Biochemist: The target is an XRE-family transcriptional regulator, or possibly one domain of it. Where does our antibody Fv sit?

Structural biologist: Against a helical face and the neighbouring C-terminal strand. All structures and binding effects here are computed, not measured.

Biochemist: Here is the target: MEKINNNLTSWDDHLDNKYGKQGTTTREKYEQEFEAFKIGVLIQEARKKQHLTQEQLAEKVGTTKNYISRIENNASDIRLSTLMRIISEGLGGHLKLSVDI

And the starting Fv: VH: QVQLVQSGAEVKKPGSSVKVSCKASGGTLYFYRISWVRQAPGQGLEWMGWILPLRDRTNYAQKFQGRVIITADESSNTAYMELNSLKSEDTAVYYCAKGRGVYYIEFPGDQDPIRPIWGQGTMVTVSS VL: DIVLTQTPLSLPVSLGDQASISCRSSQSVLNSDGNTDLHWYLQKPGQSPKLLIYKVSNRFSGVPDRFSGSGSGTDFTLKISRVEAEDLGVYFCSQKGRGARLTFGAGTKLELK

Predicted structure:
Amino acid sequence: MEKINNNLTSWDDHLDNKYGKQGTTTREKYEQEFEAFKIGVLIQEARKKQHLTQEQLAEKVGTTKNYISRIENNASDIRLSTLMRIISEGLGGHLKLSVDI
Amino acid sequence: QVQLVQSGAEVKKPGSSVKVSCKASGGTLYFYRISWVRQAPGQGLEWMGWILPLRDRTNYAQKFQGRVIITADESSNTAYMELNSLKSEDTAVYYCAKGRGVYYIEFPGDQDPIRPIWGQGTMVTVSS
Amino acid sequence: DIVLTQTPLSLPVSLGDQASISCRSSQSVLNSDGNTDLHWYLQKPGQSPKLLIYKVSNRFSGVPDRFSGSGSGTDFTLKISRVEAEDLGVYFCSQKGRGARLTFGAGTKLELK
């Protein structure tokens, strides 16, 4: 799978550079905090803002409506890179971390 | 779409405390910065502070440091602002506002990257 | 904290006039990331403030193009090219500084002569 998911790859590289590679203590704390964020709520709100149904979003990212529904209803076991792909390829946006915290 | 509904108007005596609530509907407030701003009659806006509930962090304006306590409760989807040792100068409309959180989704060409959502305001009157 | 000084405090106009409102900061509002978080709001009686201009010059969605913002450093201006009745109210500038600390100008009341 080449280049089709550049935003997802870039985000993984950013996380590695900023928080360390997967499995490190620093990266694990970041991942726990990200899971507590419940990114599914953000995805649902963004999908509605873009006037997409769950089925339409699923089609854009090559998955099922049920999978999108599970993500939006707080599926904390989903990898961050997968969430970033849904955001970029399905919604046309980019997940950002606020630096002014 | 998120809406913020605040508690009703209050009349308080000097020296007492007030706790204003700000309940979110149509989305969770837990992931966003919730700010409190007040406006005395005929006056401008005055920022009091904010909370980031996800990080359990607050920041208070210097004028209110030591008198204001801002909290949030995830289970009720409600933020609170408590102002102690009330004076007549504290008579104002108190607003909560939802802002950008720790994480957000940015869209190319979208000119509304972070729009504040304001509550309807809560009038607090401090009189003897 | 940064102090924002608005002038004038009251701006009487006739419909169709051009209006200009100044906001001056006590220190630079240019953030280290190159952004200037200076915003303009309109507040009508009995309503919460509504965002008009964000980051100096960007019109918020649905704001008519007769509104424009400009400025840099410590001096900022909101202009209305042709005032309409719906534009009457109080205009505030605001800034977001370090630690997301906010300050507001005192407001400019745009009102009919």

Numbering is sequential along each chain. HC and LC mark the antibody's heavy and light chains; unmarked residues are the target's. Each mutant is compared with the template, the best design so far. What does HC Y103→F / LC A100→G do?

Structural biologist: HC Y103 lies against Y30, F34, F37 and L97; LC A100 grazes D100. Predicted affinity is essentially unchanged, so the template stays. Phenylalanine keeps those neighbours and adds L95, suggesting the hydroxyl is dispensable.

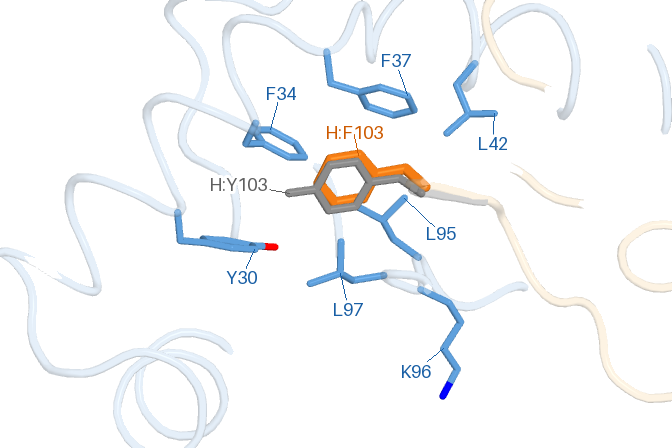
HC Y103→F near Y30, F34, F37 and L97, with the old side chain gray, the new orange and target residues blue. Only one of the repeated predictions is pictured each time, with dashes for its possible hydrogen bonds; the text counts only contacts that most of the models share.

Biochemist: And HC Y32→M / R57→Y / E106→R?

Structural biologist: HC Y32 brushes L42 and E45, HC R57 has no steady partner, and HC E106 forms a backbone hydrogen bond with H94 and a salt bridge with K96. Predicted affinity decreases, with no reliable pose. Arginine facing K96 could be repulsive.

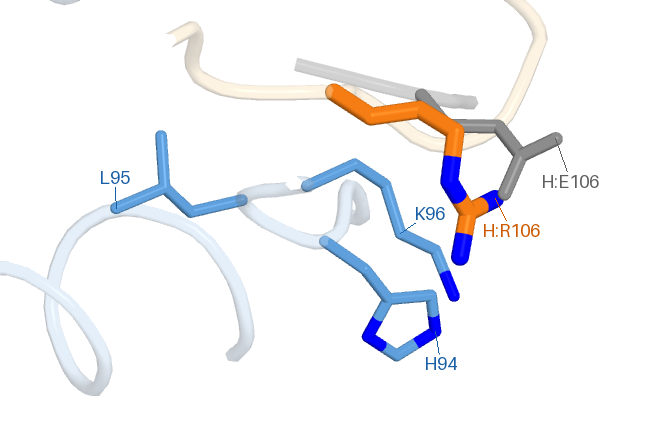
HC E106→R near H94 and K96, overlaid on the template's pose.

Biochemist: What about HC G27→D / F31→N / D112→K?

Structural biologist: In CDR-H1, HC G27 grazes E45 and HC F31 contacts F37, K38 and V41; HC D112 only skims K49. Predicted affinity holds steady. Asparagine hydrogen-bonds to the K38 backbone, perhaps offsetting losses such as the salt bridge from HC R33 to D100.

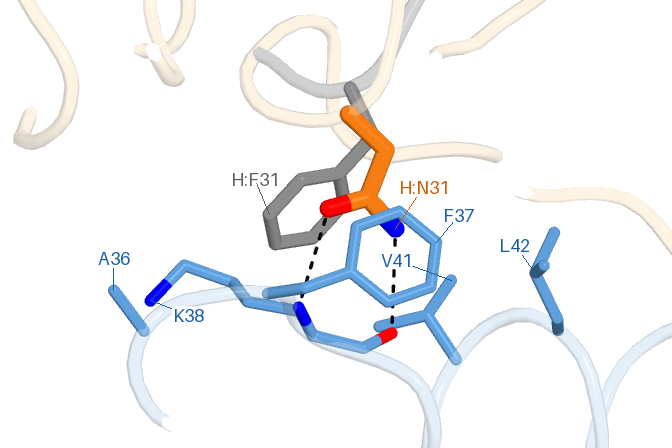
HC F31→N beside F37, K38 and V41.

Biochemist: HC L52→F / D110→Y?

Structural biologist: HC L52 makes no steady contact, while HC D110 pairs with K49. This mutant is predicted to bind far more weakly, and its placement is uncertain. Removing the charge pair may contribute.

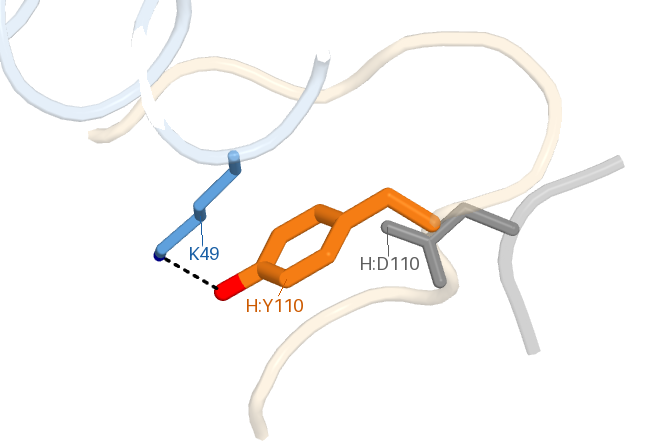
HC D110→Y with K49.

Biochemist: What happens with HC Y103→I?

Structural biologist: That replaces the CDR-H3 ring resting on Y30, F34, F37 and L97. Predicted affinity increases, making this the template. Isoleucine keeps F34 and F37 and reaches I39, L42 and L95. A branched aliphatic chain apparently fits this hydrophobic pocket better than either ring.

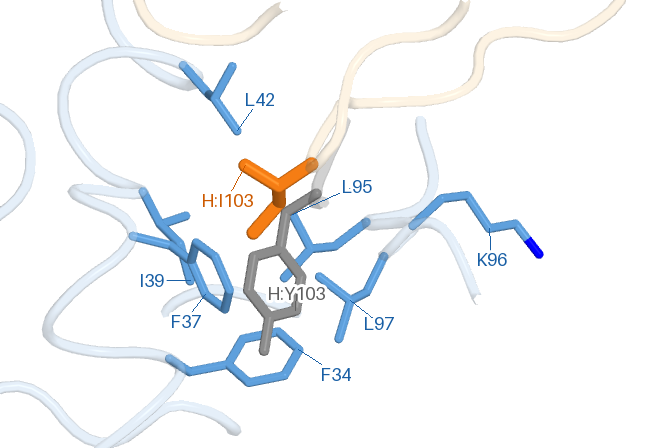
HC Y103→I among F34, F37, I39, L42 and L95.

Biochemist: How about HC F31→L / L54→Q / I105→Q?

Structural biologist: HC F31 now touches V41 and L42, HC L54 touches F37, and HC I105 nestles against L42, I87 and G93. Predicted affinity decreases sharply, and no dependable pose emerges. Two polar amides probably suit these greasy surfaces poorly.

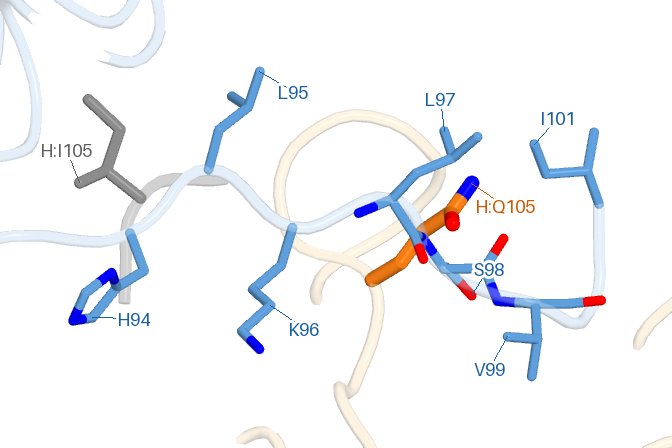
HC I105→Q near H94, L95 and K96, overlaid on the template's pose.

Biochemist: And HC I105→M / E106→D?

Structural biologist: These hold the L42 and I87 patch and the K96 salt bridge, respectively. The mutant is predicted to bind more weakly. Methionine retains both hydrophobic partners and adds I43. Aspartate keeps the H94 backbone bond but loses the salt bridge, plausibly because it is shorter.

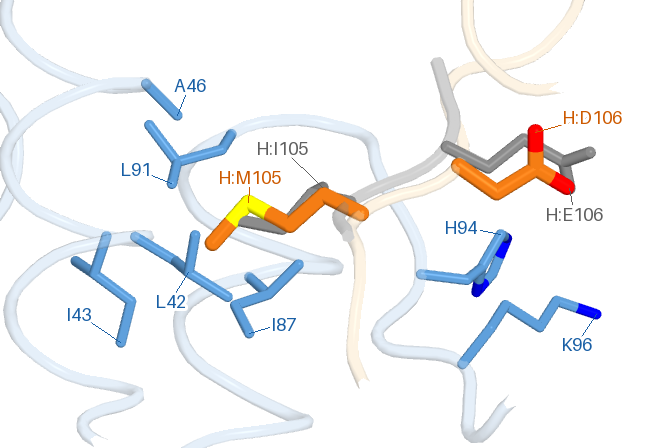
HC I105→M / E106→D with L42, I43, I87, H94 and K96.

Biochemist: What of HC F31→L / V102→A / D110→Y?

Structural biologist: HC F31 covers V41 and L42, HC V102 bonds backbone-to-backbone with S98 and touches I101, and HC D110 pairs with K49. Predicted affinity decreases greatly, without a trustworthy pose. Smaller hydrophobic side chains and the missing charge could each matter.

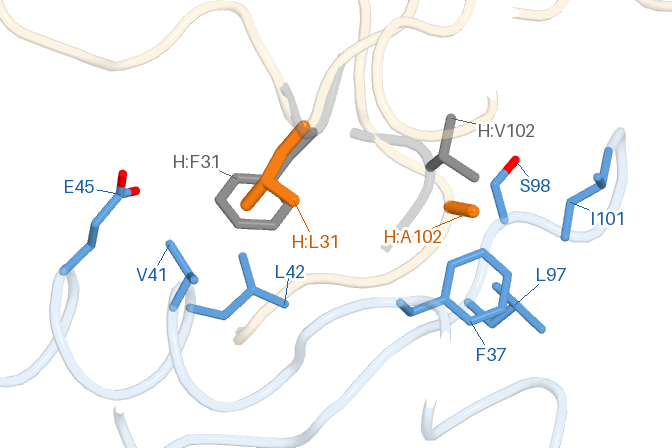
HC F31→L / V102→A near V41, L42, S98 and I101, overlaid on the template's pose.

Biochemist: HC R33→N / E106→H / LC D33→I?

Structural biologist: HC R33 skims D100 and I101, HC E106 pairs with K96, and LC D33 grazes V99. It is predicted to bind more weakly. The new isoleucine reaches I101, but histidine loses the K96 salt bridge, and those from HC D110 and D112 to K49 also vanish. Weaker charge pairing is a likely cause.

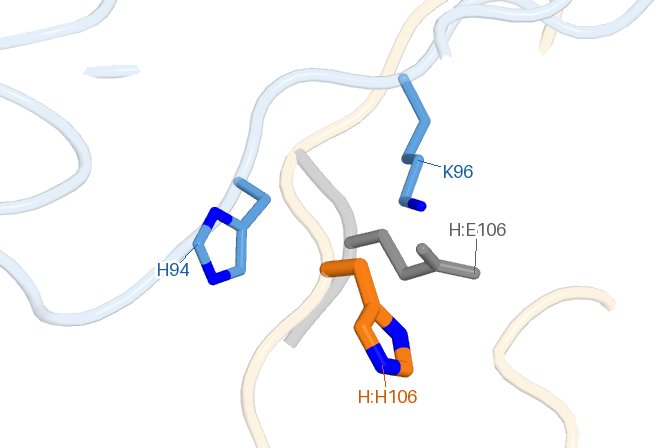
HC E106→H beside H94 and K96.

Biochemist: What does HC V102→W / Y104→I give?

Structural biologist: Their backbones hydrogen-bond to S98 and K96, and their side chains touch I101 and K96, respectively. Predicted affinity decreases steeply, leaving the pose unresolved. Reshaping both side chains may disturb the pairing along the target's strand.

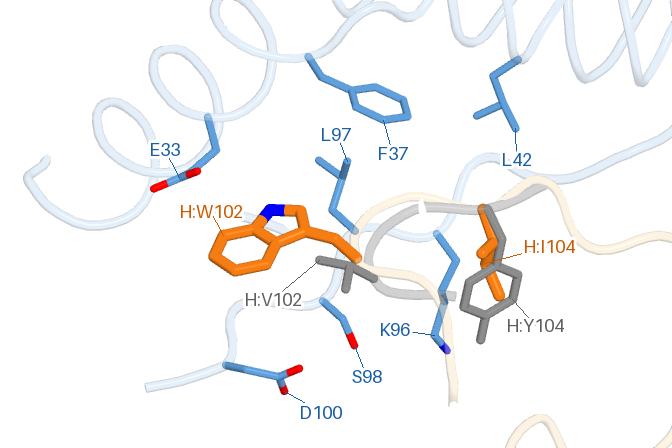
HC V102→W / Y104→I near F37, K96, L97 and S98.

Biochemist: And HC Y104→E / I105→V / D110→S?

Structural biologist: HC Y104 lies along K96, HC I105 against L42 and I87, and HC D110 opposite K49. This one is predicted to bind much more weakly, with no credible pose. It gives up a ring, some hydrophobic bulk and a salt bridge, so the cause is ambiguous.

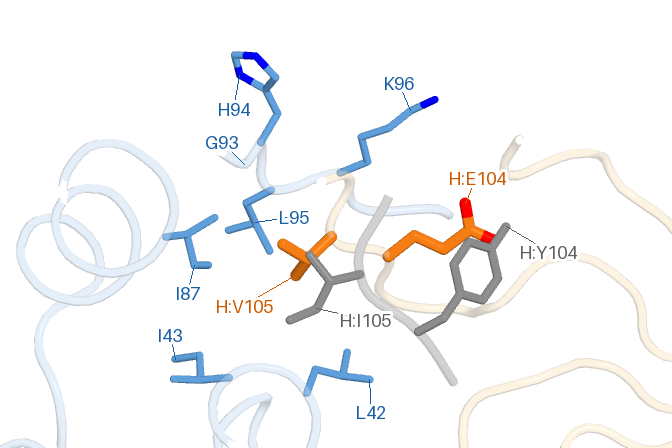
HC Y104→E / I105→V near L42, I87 and K96.

Biochemist: How does HC G101→P / F107→I / LC G99→Y fare?

Structural biologist: HC G101 brushes S98, HC F107 covers A46, L91, G92 and G93, and LC G99 has no steady partner. Predicted affinity increases, and this becomes the template. HC I107 keeps only L91, but HC I103 gains L97, HC I105 gains I43, and HC Y30 bonds to the A36 backbone. Proline might stiffen CDR-H3, though no mutation can be credited alone.

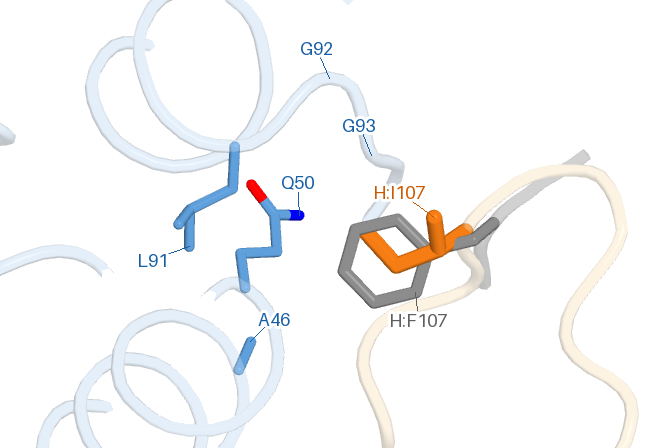
HC F107→I near A46, L91, G92 and G93.

Biochemist: What about HC R57→T / R100→H?

Structural biologist: Neither arginine contacts the target steadily. The mutant is predicted to bind more tightly and takes over as the template. Histidine meets M1, HC R33 regains its D100 salt bridge, and HC L54 reaches I101, while threonine has no steady partner. Shedding positive charge near a lysine-rich site may also help.

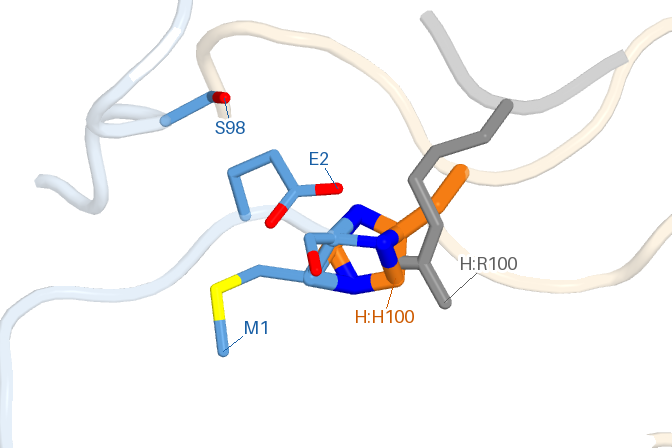
HC R100→H with M1, E2 and S98.

Biochemist: HC Y30→A / F31→Y / LC D37→P?

Structural biologist: HC Y30 bonds to the A36 backbone and touches K38, HC F31 contacts K38, V41 and L42, and LC D37 has no steady partner. Predicted affinity stays about level, so the template stands. Alanine loses its contacts, but HC Y31 keeps V41 and L42 and bonds to the F37 and K38 backbones, possibly compensating.

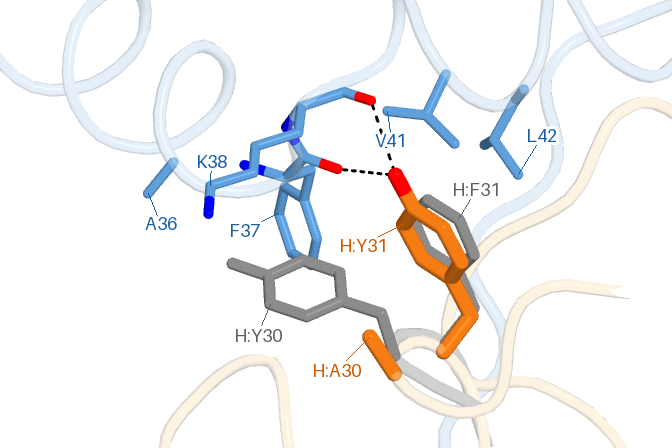
HC Y30→A / F31→Y near A36, F37, K38, V41 and L42.

Biochemist: And HC T28→A / R55→P?

Structural biologist: HC T28 bonds through its backbone to E45, and HC R55 to the backbone of I101. Predicted affinity decreases markedly. Alanine preserves its bond, whereas proline loses contact and neighbouring HC L54 releases I101, hinting at a distorted CDR-H2.

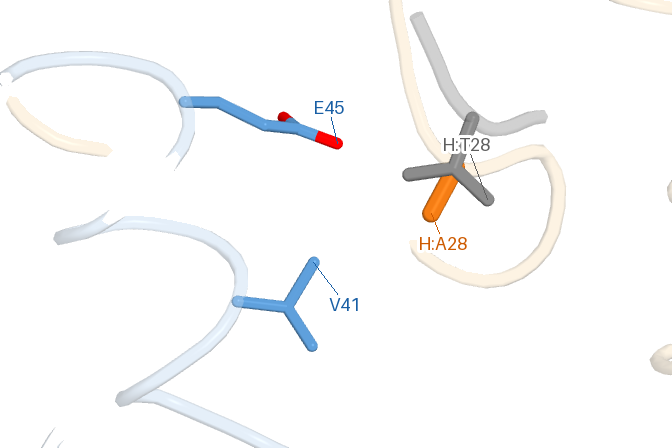
HC T28→A near V41 and E45.

Biochemist: What does HC D112→Q do?

Structural biologist: In this template, the aspartate forms a salt bridge with K49. The mutant is predicted to bind more weakly, and neutral glutamine finds no steady partner. The charge seems to matter once that pair forms; lysine was tolerated earlier, when the position hardly reached K49.

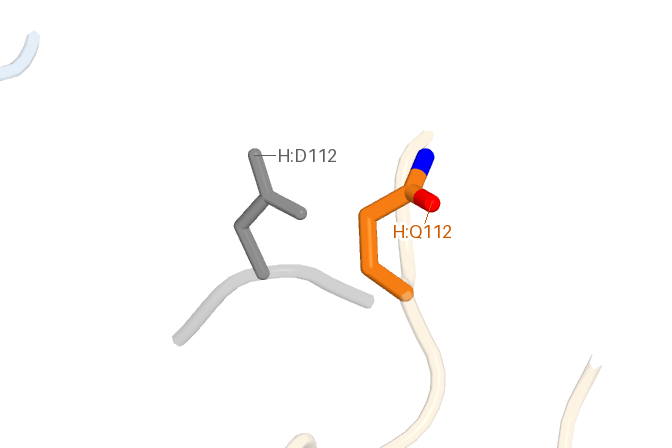
HC D112→Q, with the old binder overlaid on the new pose and no target residue close enough to draw.

Biochemist: And HC F31→S / H100→L / LC N35→L?

Structural biologist: HC F31 rests on K38, V41 and L42, HC H100 on M1, and LC N35 has no steady contact. Predicted affinity decreases substantially. Serine merely grazes V41, HC L100 leaves M1, and HC Y30 disengages. Serine may be too small to pack as the rings do or to bond as asparagine does.

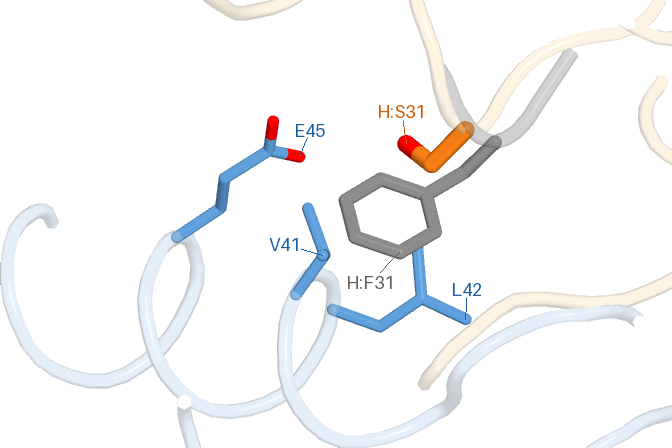
HC F31→S near V41, L42 and E45, with the old binder overlaid on the new pose.

Biochemist: Which design is best overall?

Structural biologist: The one carrying HC R57→T / R100→H / G101→P / Y103→I / F107→I / LC G99→Y. It is predicted to bind far more tightly than the start, with a confidently modelled interface.

Its sequence: VH: QVQLVQSGAEVKKPGSSVKVSCKASGGTLYFYRISWVRQAPGQGLEWMGWILPLRDTTNYAQKFQGRVIITADESSNTAYMELNSLKSEDTAVYYCAKGHPVIYIEIPGDQDPIRPIWGQGTMVTVSS VL: DIVLTQTPLSLPVSLGDQASISCRSSQSVLNSDGNTDLHWYLQKPGQSPKLLIYKVSNRFSGVPDRFSGSGSGTDFTLKISRVEAEDLGVYFCSQKGRYARLTFGAGTKLELK

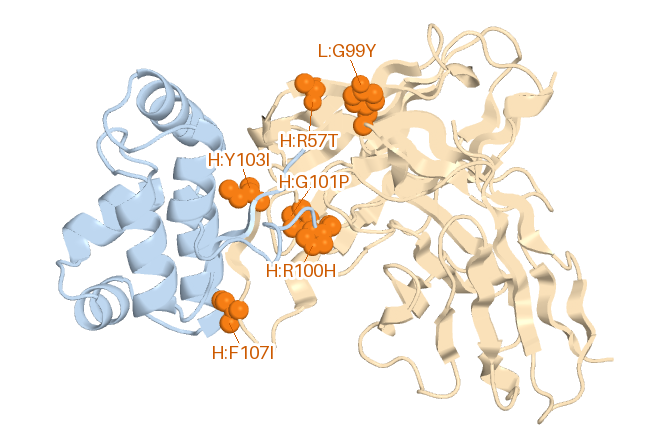
The final complex, with the target pale blue, the binder pale orange and side chains differing from the start as orange spheres.

Biochemist: So what does this target want?

Structural biologist: The predictions favor a CDR-H3 whose backbone pairs with S98, K96 and H94 through HC V102, Y104 and E106. Between them, isoleucine at HC 103 fills the pocket around F37, I39, L42, L95 and L97, and isoleucine at HC 105 covers L42, I43 and I87. Acids should face the lysines: glutamate at HC 106 for K96, aspartates at HC 110 and 112 for K49. At the edges, an aromatic ring suits HC 31, and arginines at HC 33 and 55 hold D100 and I101.

They disfavor removing those established salt bridges, shortening HC E106, putting polar groups on the hydrophobic patches, or placing proline at HC 55. Most of those warnings come from combined mutations, so the individual causes remain inferences.